# Mutating a minibinder against a halobacterial hydrolase

The starting design was a 64-residue minibinder set against a hydrolase from Halobacteria. No assay was run: all structures and effects on binding were predicted by a model.

Target sequence: MVRHGGIRADWLGYATLRLETPAPGLEGMGAEAPDPTVVYCDPGRYGVLSGDWPPADADGDPDHHPRGPAVEPHDADLVCVTHDHHYDPAAIRRVADEDTTLLVFEGVDTHRIDRAVERPVDLPCEVRRVDDEADLAVGDVIVRTTAAYNHPDGDHVRADGDHVRADGDPVHPEGFGCGFHLTVPASGPSGTAADGVRVYWPGDTDVLEGHAELDVDLFCPPIGAAFTMDRHAAASLAAAMDPALVVPVHYNTFDTLRTDSRAFAADVAEAGIPVVLSETWPDDLW

Starting design: VRIYREEDVFYVRLELDDDDSVIIYANPSTLGINDDDDDDDGEIDEEQYKRLKKFLKTNFDIEF

Backbone model:
């Protein structure tokens, strides 16, 4: 668990990020305070949120990854889905209700998903499609999207073809997904309360031109390497971007995502940026 | 609270209720602690402790 500018941020495993805003204006004053805004990015997959991670044959790193019970909080005001690989309608149902807005990247296509998955339109929430150049408000959250892809001549390519893509294609080609830049309302002693807290989940991507120029308070990079930037590229990007705080995600969930998160944290901290490793399940979340 | 120093990195491990632990990595200069290698036992003095509390309150909304 991390608190910054009155925002609570939790990495709940894999790519699942949960944000909770402070109660507006009257923290600790009484039961009349409005409810916080709750945002999820990429909820679920691989048994995250269902209590099934790690599975019996898991190759991940349980000592450096959140391990939680099955949860069904139905507390989301906003859910953001970056791409096909992170679309988990069962997990969305656990965190969403009829008042939830679901922002799904336009490229998410259940015909391309080799898992049996429920379509977004069948979910019990308001579904909206976004491209990678979106700029909109959902309630009091400002949502911007960014490009997220593997370089076409890079090393992050498919080993096996499927019905849609051949061997040697990028795992995340251009137009396959996006990142989410979220400005959430804030309060508290941090220096960003008046302008909100800018949270950036770049999605499954290599380091791209323009990443370092974004205005970010809370940077949540993927560091798992196999399908995204590695811990070295992420640390270099964090140093160039100069956020207030870094919380790495998308690592140690399974064998190919194993990385040395402590070496990452040391590299970024040496550049003068504090890092939080959220590698346990928060007992006080619900 | 457990406090570690590893090479040029100072980090704090906060143990919340039960097994909910958060590890914060920060450079000693970020904490307002001199980059002096005289303290190799992992203990901090009272002035460094005050700076750590201020850092945690200012940047993480943590108070203790």
């Amino acid at each position: 668990m991390v608190r910054h500018g009155g925002i609570r941020a939790d990495w709940l495993g894999y790519a699942t990020l949960r944000l909770e805003t402070p109660a507006p204006g009257l923290e600790g004053m009484g039961a009349e305070a409005p409810d916080p805004t709750v945002v999820y990015c990429d909820p679920g997959r691989y048994g995250v949120l269902s209590g099934d991670w790690p599975p019996a044959d898991a190759d991940g790193d349980p000592d450096h990854h959140p391990r939680g019970p099955a949860v069904e909080p139905h507390d989301a005001d906003l859910v953001c889905v970056t791409h096909d690989h992170h679309y988990d309608p069962a997990a969305i149902r656990r965190v969403a209700d009829e008042d939830t807005t679901l922002l799904v990247f336009e490229g998410v296509d259940t015909h391309r998903i080799d898992r049996a998955v429920e379509r977004p339109v069948d979910l019990p929430c308001e579904v909206r499609r976004v491209d990678d150049e979106a700029d909109l408000a959902v309630g009091d959250v400002i949502v911007r999207t960014t490009a997220a892809y593997n370089h076409p001549d890079g090393d992050h390519v498919r080993a096996d073809g499927d019905h849609v893509r051949a061997d040697g294609d990028p795992v995340h080609p251009e137009g396959f997904g996006c990142g989410f830049h979220l400005t959430v309302p804030a309060s508290g002693p941090s220096g960003t309360a008046a302008d909100g807290v800018r949270v950036y989940w770049p999605g499954d991507t290599d380091v791209l031109e323009g990443h370092a120029e974004l205005d970010v308070d809370l940077f949540c990079p993927p560091i798992g390497a196999a399908f995204t930037m590695d811990r070295h590229a992420a640390a270099s990007l964090a140093a160039a971007m100069d956020p207030a705080l870094v919380v790495p995600v998308h690592y140690n969930t399974f064998d190919t995502l194993r990385t040395d998160s402590r070496a990452f944290a040391a590299d970024v901290a040496e550049a003068g940026i504090p890092v939080v490793l959220s590698e346990t399940w928060p007992d006080d979340l619900w | 609270v457990r406090i570690y120093r590893e090479e040029d990195v100072f980090y704090v491990r906060l143990e919340l209720d039960d097994d909910d632990s958060v590890i914060i990595y920060a450079n000693p200069s970020t904490l307002g602690i001199n980059d002096d290698d005289d303290d190799d036992d992992g203990e901090i003095d009272e002035e460094q402790y005050k700076r750590l509390k201020k850092f945690l309150k200012t940047n993480f909304d943590i108070e203790f």

The binder's third strand paired with a target strand, Ile23 making backbone hydrogen bonds to target Leu277 and Tyr25 to target Val275. The Tyr25 ring lay against target Arg262, Ala265 and Leu277. From the binder's helix, Phe55 and Phe60 met target Pro274, while loop residue Asp61 reached the target's N-terminal region.

Each variant was compared with its parent sequence, the best design up to that point.

## Val8, Trp20 and Ile25

With valine in place of Asp8, tryptophan in place of Asp20 and isoleucine in place of Tyr25, the binder was predicted to grip the target about the same. Ile25 preserved the strand pairing but no longer reached target Arg262. Trp20 removed a negative charge near target Asp284 and met target Met1, while Val8 grazed target Glu270. Gains and losses may have cancelled in the shifted pose, and the parent was kept.

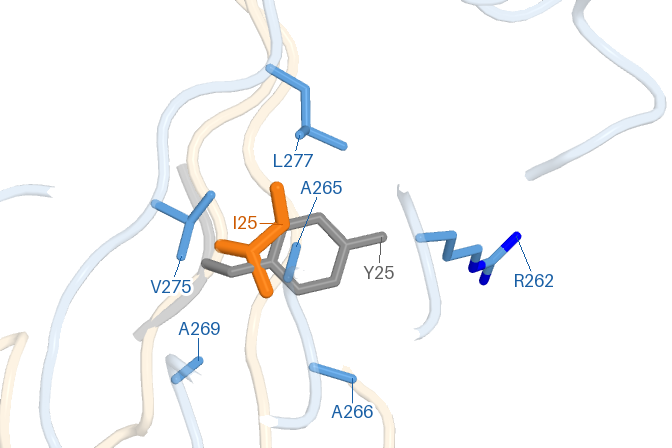
Isoleucine (orange) in place of Tyr25 (gray), with target residues in blue, including Arg262, Ala265 and Leu277. In every panel, a dashed line is a polar contact in that particular model; the text goes by what most predictions agree on, which may be fewer bonds.

## Met25 and Tyr59

The variant with methionine in place of Tyr25 and tyrosine in place of Asn59 was predicted to bind worse. It could not be placed reliably, leaving no new contacts to interpret. A flexible chain may have been a poor substitute for the ring, but Asn59, whose backbone had bonded to target His4, changed too.

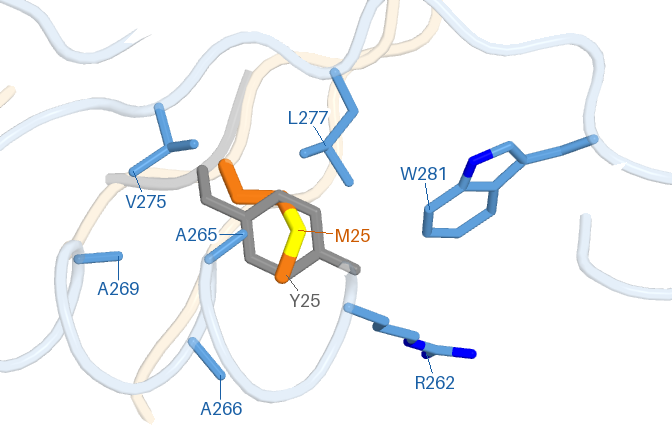
Methionine in place of Tyr25, near target Arg262, Ala265 and Leu277.

## Glu25 and Val58

The computed outcome of glutamate in place of Tyr25 and valine in place of Thr58 was a loss of binding, again with an uncertain pose. Thr58 had made no lasting contact, so the likelier cause was a carboxylate facing the target's nonpolar Ala265 and Leu277.

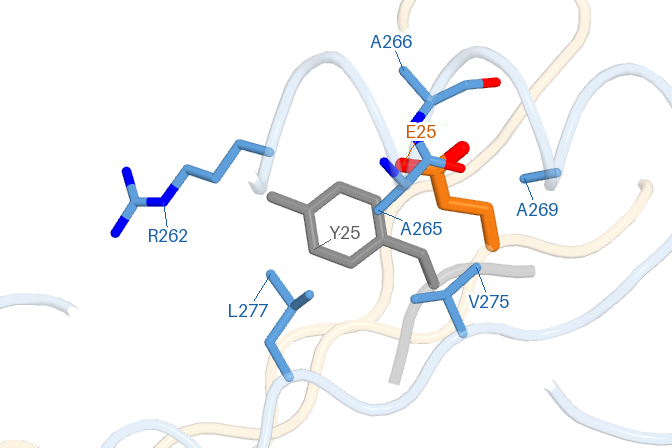
Glutamate in place of Tyr25, near target Ala265, Val275 and Leu277.

## Arg4 and Met55

With arginine in place of Tyr4 and methionine in place of Phe55, the binder was predicted to grip better. The contacts did not explain why: first-strand position 4 had no steady partner before or after, and Met55 gave up the contact with target Pro274. This variant became the parent.

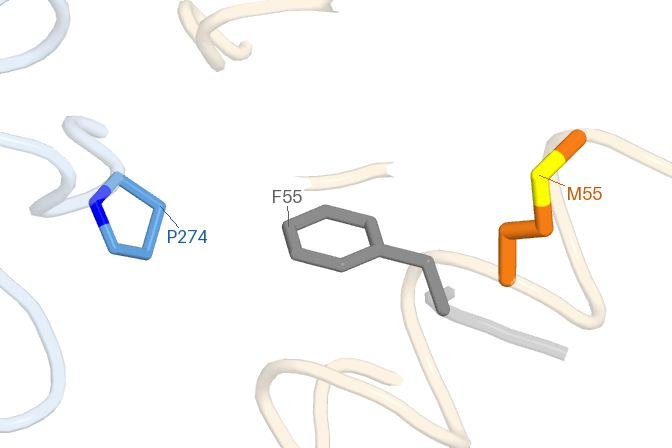
Methionine in place of Phe55, with target Pro274.

## Val14, Phe25 and Pro61

The variant with valine in place of Leu14, phenylalanine in place of Tyr25 and proline in place of Asp61 was expected to bind worse. Phe25 retained the tyrosine's contacts, and position 14 stayed off the interface. Pro61, which has neither a backbone NH nor a polar side chain, lost the hydrogen bonds to target His4 and Gly5 and met target Met1 instead. That loss may have mattered most, although the pose also moved.

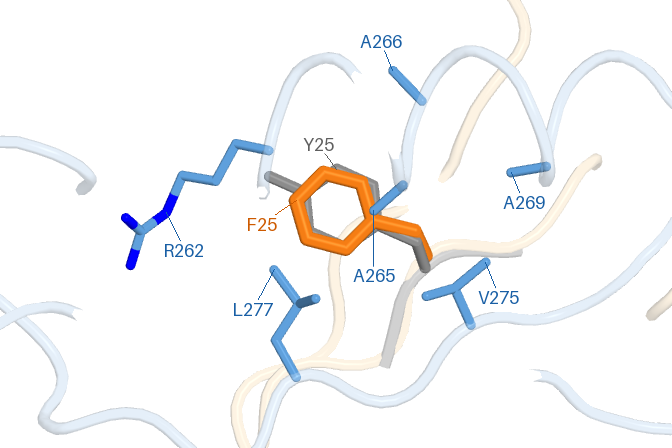
Phenylalanine in place of Tyr25, beside target Arg262, Ala265, Ala266 and Leu277.

## Asn17 and Glu60

The predicted outcome of asparagine in place of Asp17 and glutamate in place of Phe60 was weaker binding, with no dependable pose. Asp17 had lacked a steady partner, whereas Phe60 had covered target Pro274. Putting a charge at that nonpolar contact was the more plausible cost.

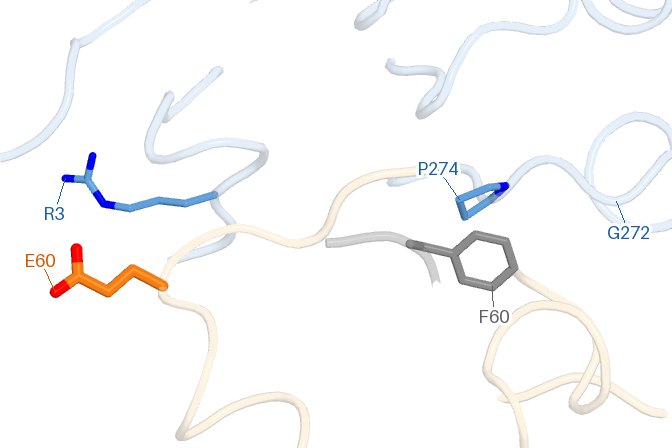
Glutamate in place of Phe60, with the variant overlaid on the parent's pose near target Arg3, Gly272 and Pro274.

## Gln21 and Trp63

With glutamine in place of Ser21 and tryptophan in place of Glu63, the modelled grip was about the same. Gln21 traded a backbone hydrogen bond to target Thr280 for a bond to target Trp281. Near the binder's C-terminus, Trp63 kept its backbone pairing with target Arg3 and spread over target Gly6, Leu26, Glu27, Gly188 and Pro189. The extra contact brought no net benefit, and the parent stayed.

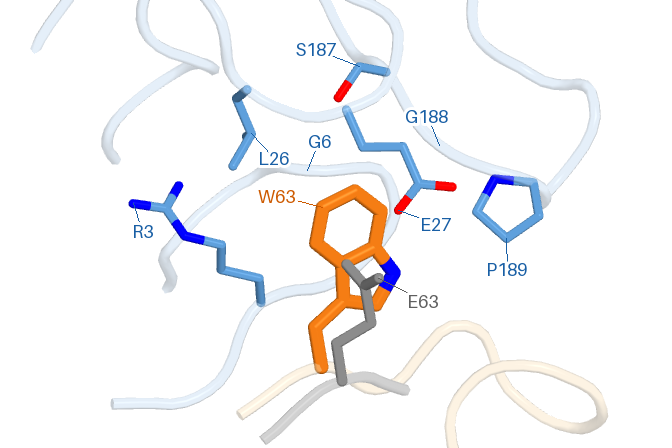
Tryptophan in place of Glu63, among target Arg3, Gly6, Leu26, Glu27 and Pro189.

## Tyr23, Gln25 and Ser63

The variant with tyrosine in place of Ile23, glutamine in place of Tyr25 and serine in place of Glu63 was predicted to bind worse. The strand slipped, with Tyr23 taking over the pairing to target Val275 and Gln25 displaced to target Glu270. Ser63 still paired with target Arg3. The slip suggested that the site beside target Ala265 and Leu277 drew in whichever ring was available.

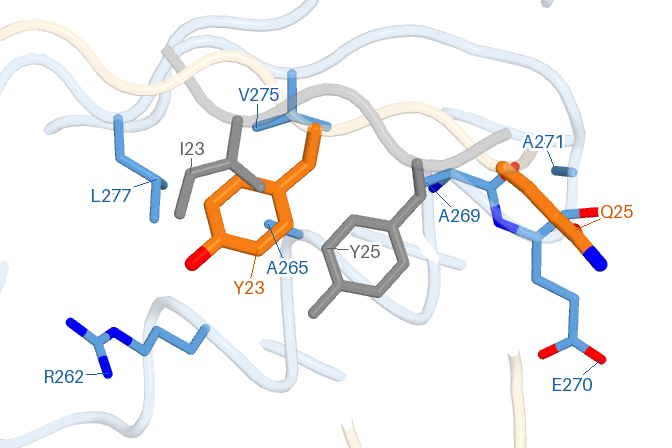
Tyrosine in place of Ile23 and glutamine in place of Tyr25, with the parent overlaid on the new pose near target Ala265, Glu270, Val275 and Leu277.

## Met13, Leu22 and Leu60

The computed outcome of methionine in place of Arg13, leucine in place of Val22 and leucine in place of Phe60 was a large gain in binding. On the second strand, where arginine had found no steady partner, Met13 nestled against target Trp281, Leu285 and Trp286. Leu22 kept target Val276 and exchanged target Val2 for Met1 and Ser278, while Leu60 still covered target Pro274.

The pose shifted, bringing the binder's Arg2 and Arg4 onto target Trp286. Burying this hydrophobic patch plausibly helped, though no mutation was tested alone. All three were carried forward.

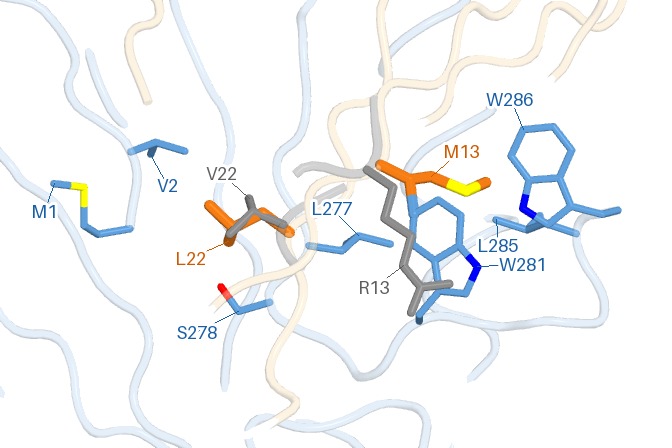
Methionine in place of Arg13 and leucine in place of Val22, with target Met1, Ser278, Trp281, Leu285 and Trp286.

## Ile9, Asp16 and Glu17

With isoleucine in place of Val9, aspartate in place of Leu16 and glutamate in place of Asp17, the binder was predicted to grip worse. The larger Ile9 moved along the target's helix from Ala266 to Ala269 and Glu270. Asp16 lost a glancing contact with target Met1, and position 17 remained uninvolved. These small changes offered no clear explanation.

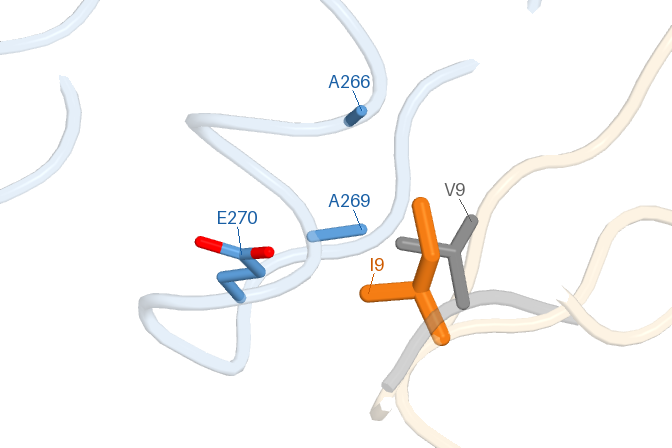
Isoleucine in place of Val9, beside target Ala266, Ala269 and Glu270.

## Thr14, Asp16 and Pro27

The variant with threonine in place of Leu14, aspartate in place of Leu16 and proline in place of Asn27 was expected to bind worse. Thr14 lost a light touch on target Trp281, and Asp16 only brushed target Met1. Pro27 gave up the asparagine's hydrogen bond to the backbone of target Glu270 and found no replacement in the shifted pose, which may have contributed.

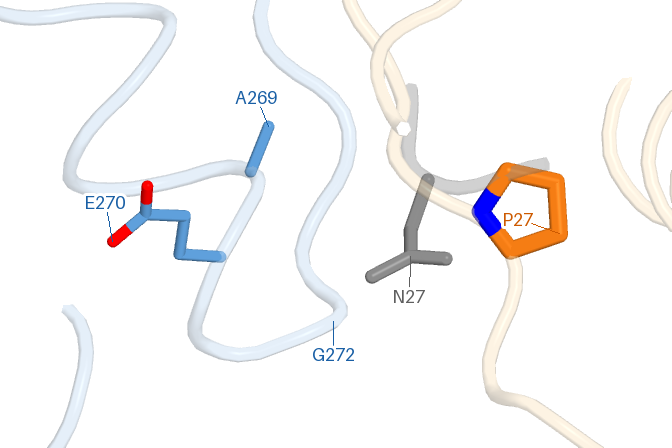
Proline in place of Asn27, near target Ala269, Glu270 and Gly272.

## Lys2, Asn61 and Tyr64

The predicted outcome of lysine in place of Arg2, asparagine in place of Asp61 and tyrosine in place of Phe64 was a loss of binding. Asn61 and Tyr64 reproduced the earlier contacts, but Lys2 reached only target Trp286, where arginine had also met Trp281. Arginine's flat guanidinium group may suit these rings better, though removing the charge at position 61 could also have counted.

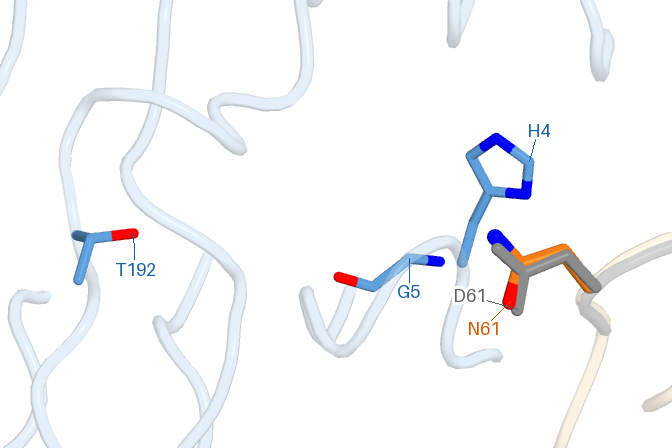
Asparagine in place of Asp61, with target His4, Gly5 and Thr192.

## Glu4, Gln22 and Gly26

With glutamate in place of Arg4, glutamine in place of Leu22 and glycine in place of Ala26, the modelled grip was far worse and the pose unresolved. Arg4 had bonded to the backbone of target Leu285 and lain on Trp286, roles ill suited to glutamate. Gln22 put a polar group where leucine had met target Met1 and Val276, and Gly26 may have loosened the loop after the third strand. Any of these could have been responsible.

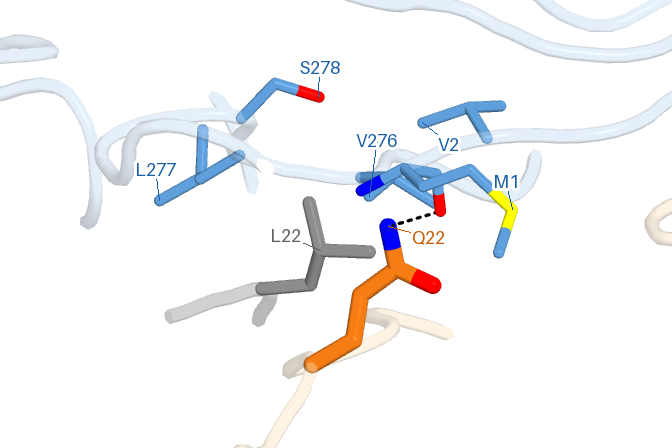
Glutamine in place of Leu22, near target Met1, Val276 and Ser278.

## Leu21 and Phe27

The variant with leucine in place of Ser21 and phenylalanine in place of Asn27 was predicted to bind far worse. Leu21 lost the hydrogen bonds to target Glu279 and Trp281 and made only faint contacts. Phe27 left target Glu270 for Pro274. As the binder moved, its Arg2 came off target Trp286 and its Met13 off target Trp281, so a weakened hold on the tryptophans was a likely cost.

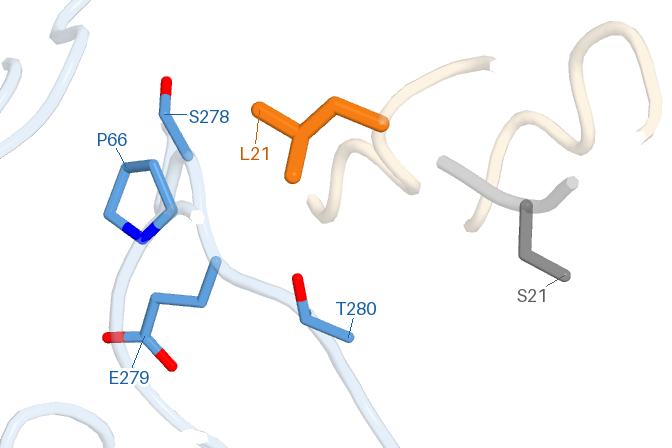
Leucine in place of Ser21, with the parent overlaid on the new pose near target Ser278, Glu279 and Thr280.

## Phe13, Phe23 and Gln27

The computed outcome of phenylalanine in place of Met13, phenylalanine in place of Ile23 and glutamine in place of Asn27 was a large loss of binding. Phe23 kept its pairing with target Leu277 and added packing there and on Arg262, and Gln27 kept the bond to target Glu270. Phe13, however, lost all three of methionine's partners, perhaps because a rigid ring could not adapt to the target's tryptophan patch.

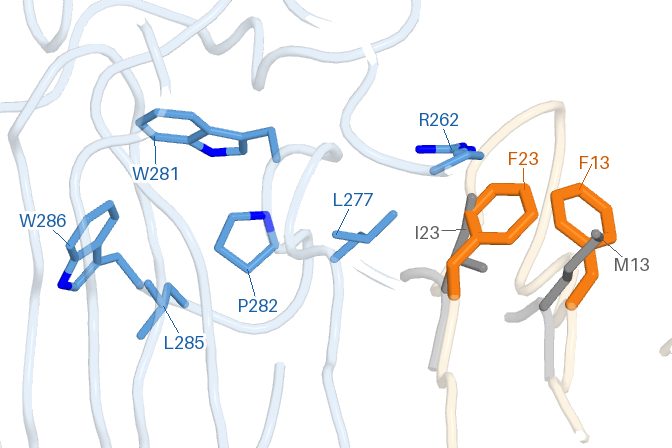
Phenylalanines in place of Met13 and Ile23, with target Arg262, Leu277, Trp281, Leu285 and Trp286.

## Asp16, Pro21 and Pro27

With aspartate in place of Leu16, proline in place of Ser21 and proline in place of Asn27, the binder was predicted to grip better. In a shifted pose, both prolines traded hydrogen bonds for packing: Pro21 on target Trp281 and Trp286, and Pro27 on target Gly272, Ile273 and Pro274. Asp16 had no steady partner.

Asp16 and Pro27 had fared worse alongside Thr14, which pointed to Pro21, or the retained Leu14, as the difference. Proline rings often stack well on tryptophan. All three mutations were kept.

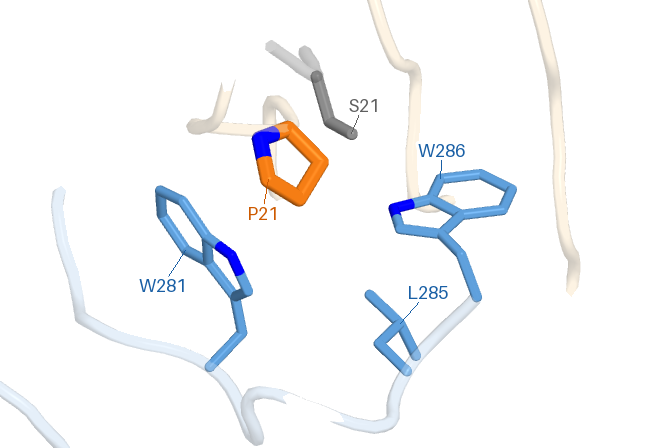
Proline in place of Ser21, with the parent overlaid on the new pose beside target Trp281, Leu285 and Trp286.

## The final design

That variant was the best overall, with a confidently modelled interface and far better predicted binding than the start. It carried Arg4, Met13, Asp16, Pro21, Leu22, Pro27, Met55 and Leu60.

Final sequence: VRIRREEDVFYVMLEDDDDDPLIIYAPPSTLGINDDDDDDDGEIDEEQYKRLKKMLKTNLDIEF

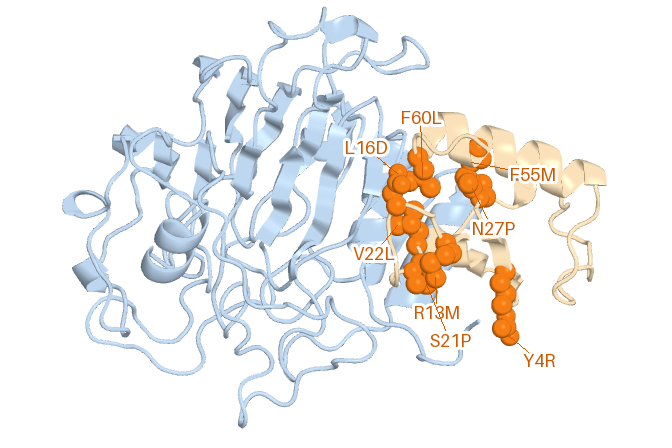
The final complex, with the target in pale blue, the binder in pale orange and the mutated side chains as orange spheres.

## What this target wanted

The predictions favored strand pairing from binder positions 23 and 25 to target Leu277 and Val275, with tyrosine at 25 lying against the neighboring target helix. They also favored covering target Trp281, Leu285 and Trp286, using arginines at binder positions 2 and 4, tyrosine at 11, flexible methionine at 13 and proline at 21. Binder Pro27 and Leu60 supplied nonpolar packing around target Pro274 and Val276, while Asp61 hydrogen-bonded to the target's N-terminal backbone.

The predictions disfavored variants with glutamate at binder positions 4, 25 or 60, glutamine at 22 or 25, phenylalanine at 13, leucine at 21 or proline at 61. Because mutations always came in groups, each of these preferences remained an inference.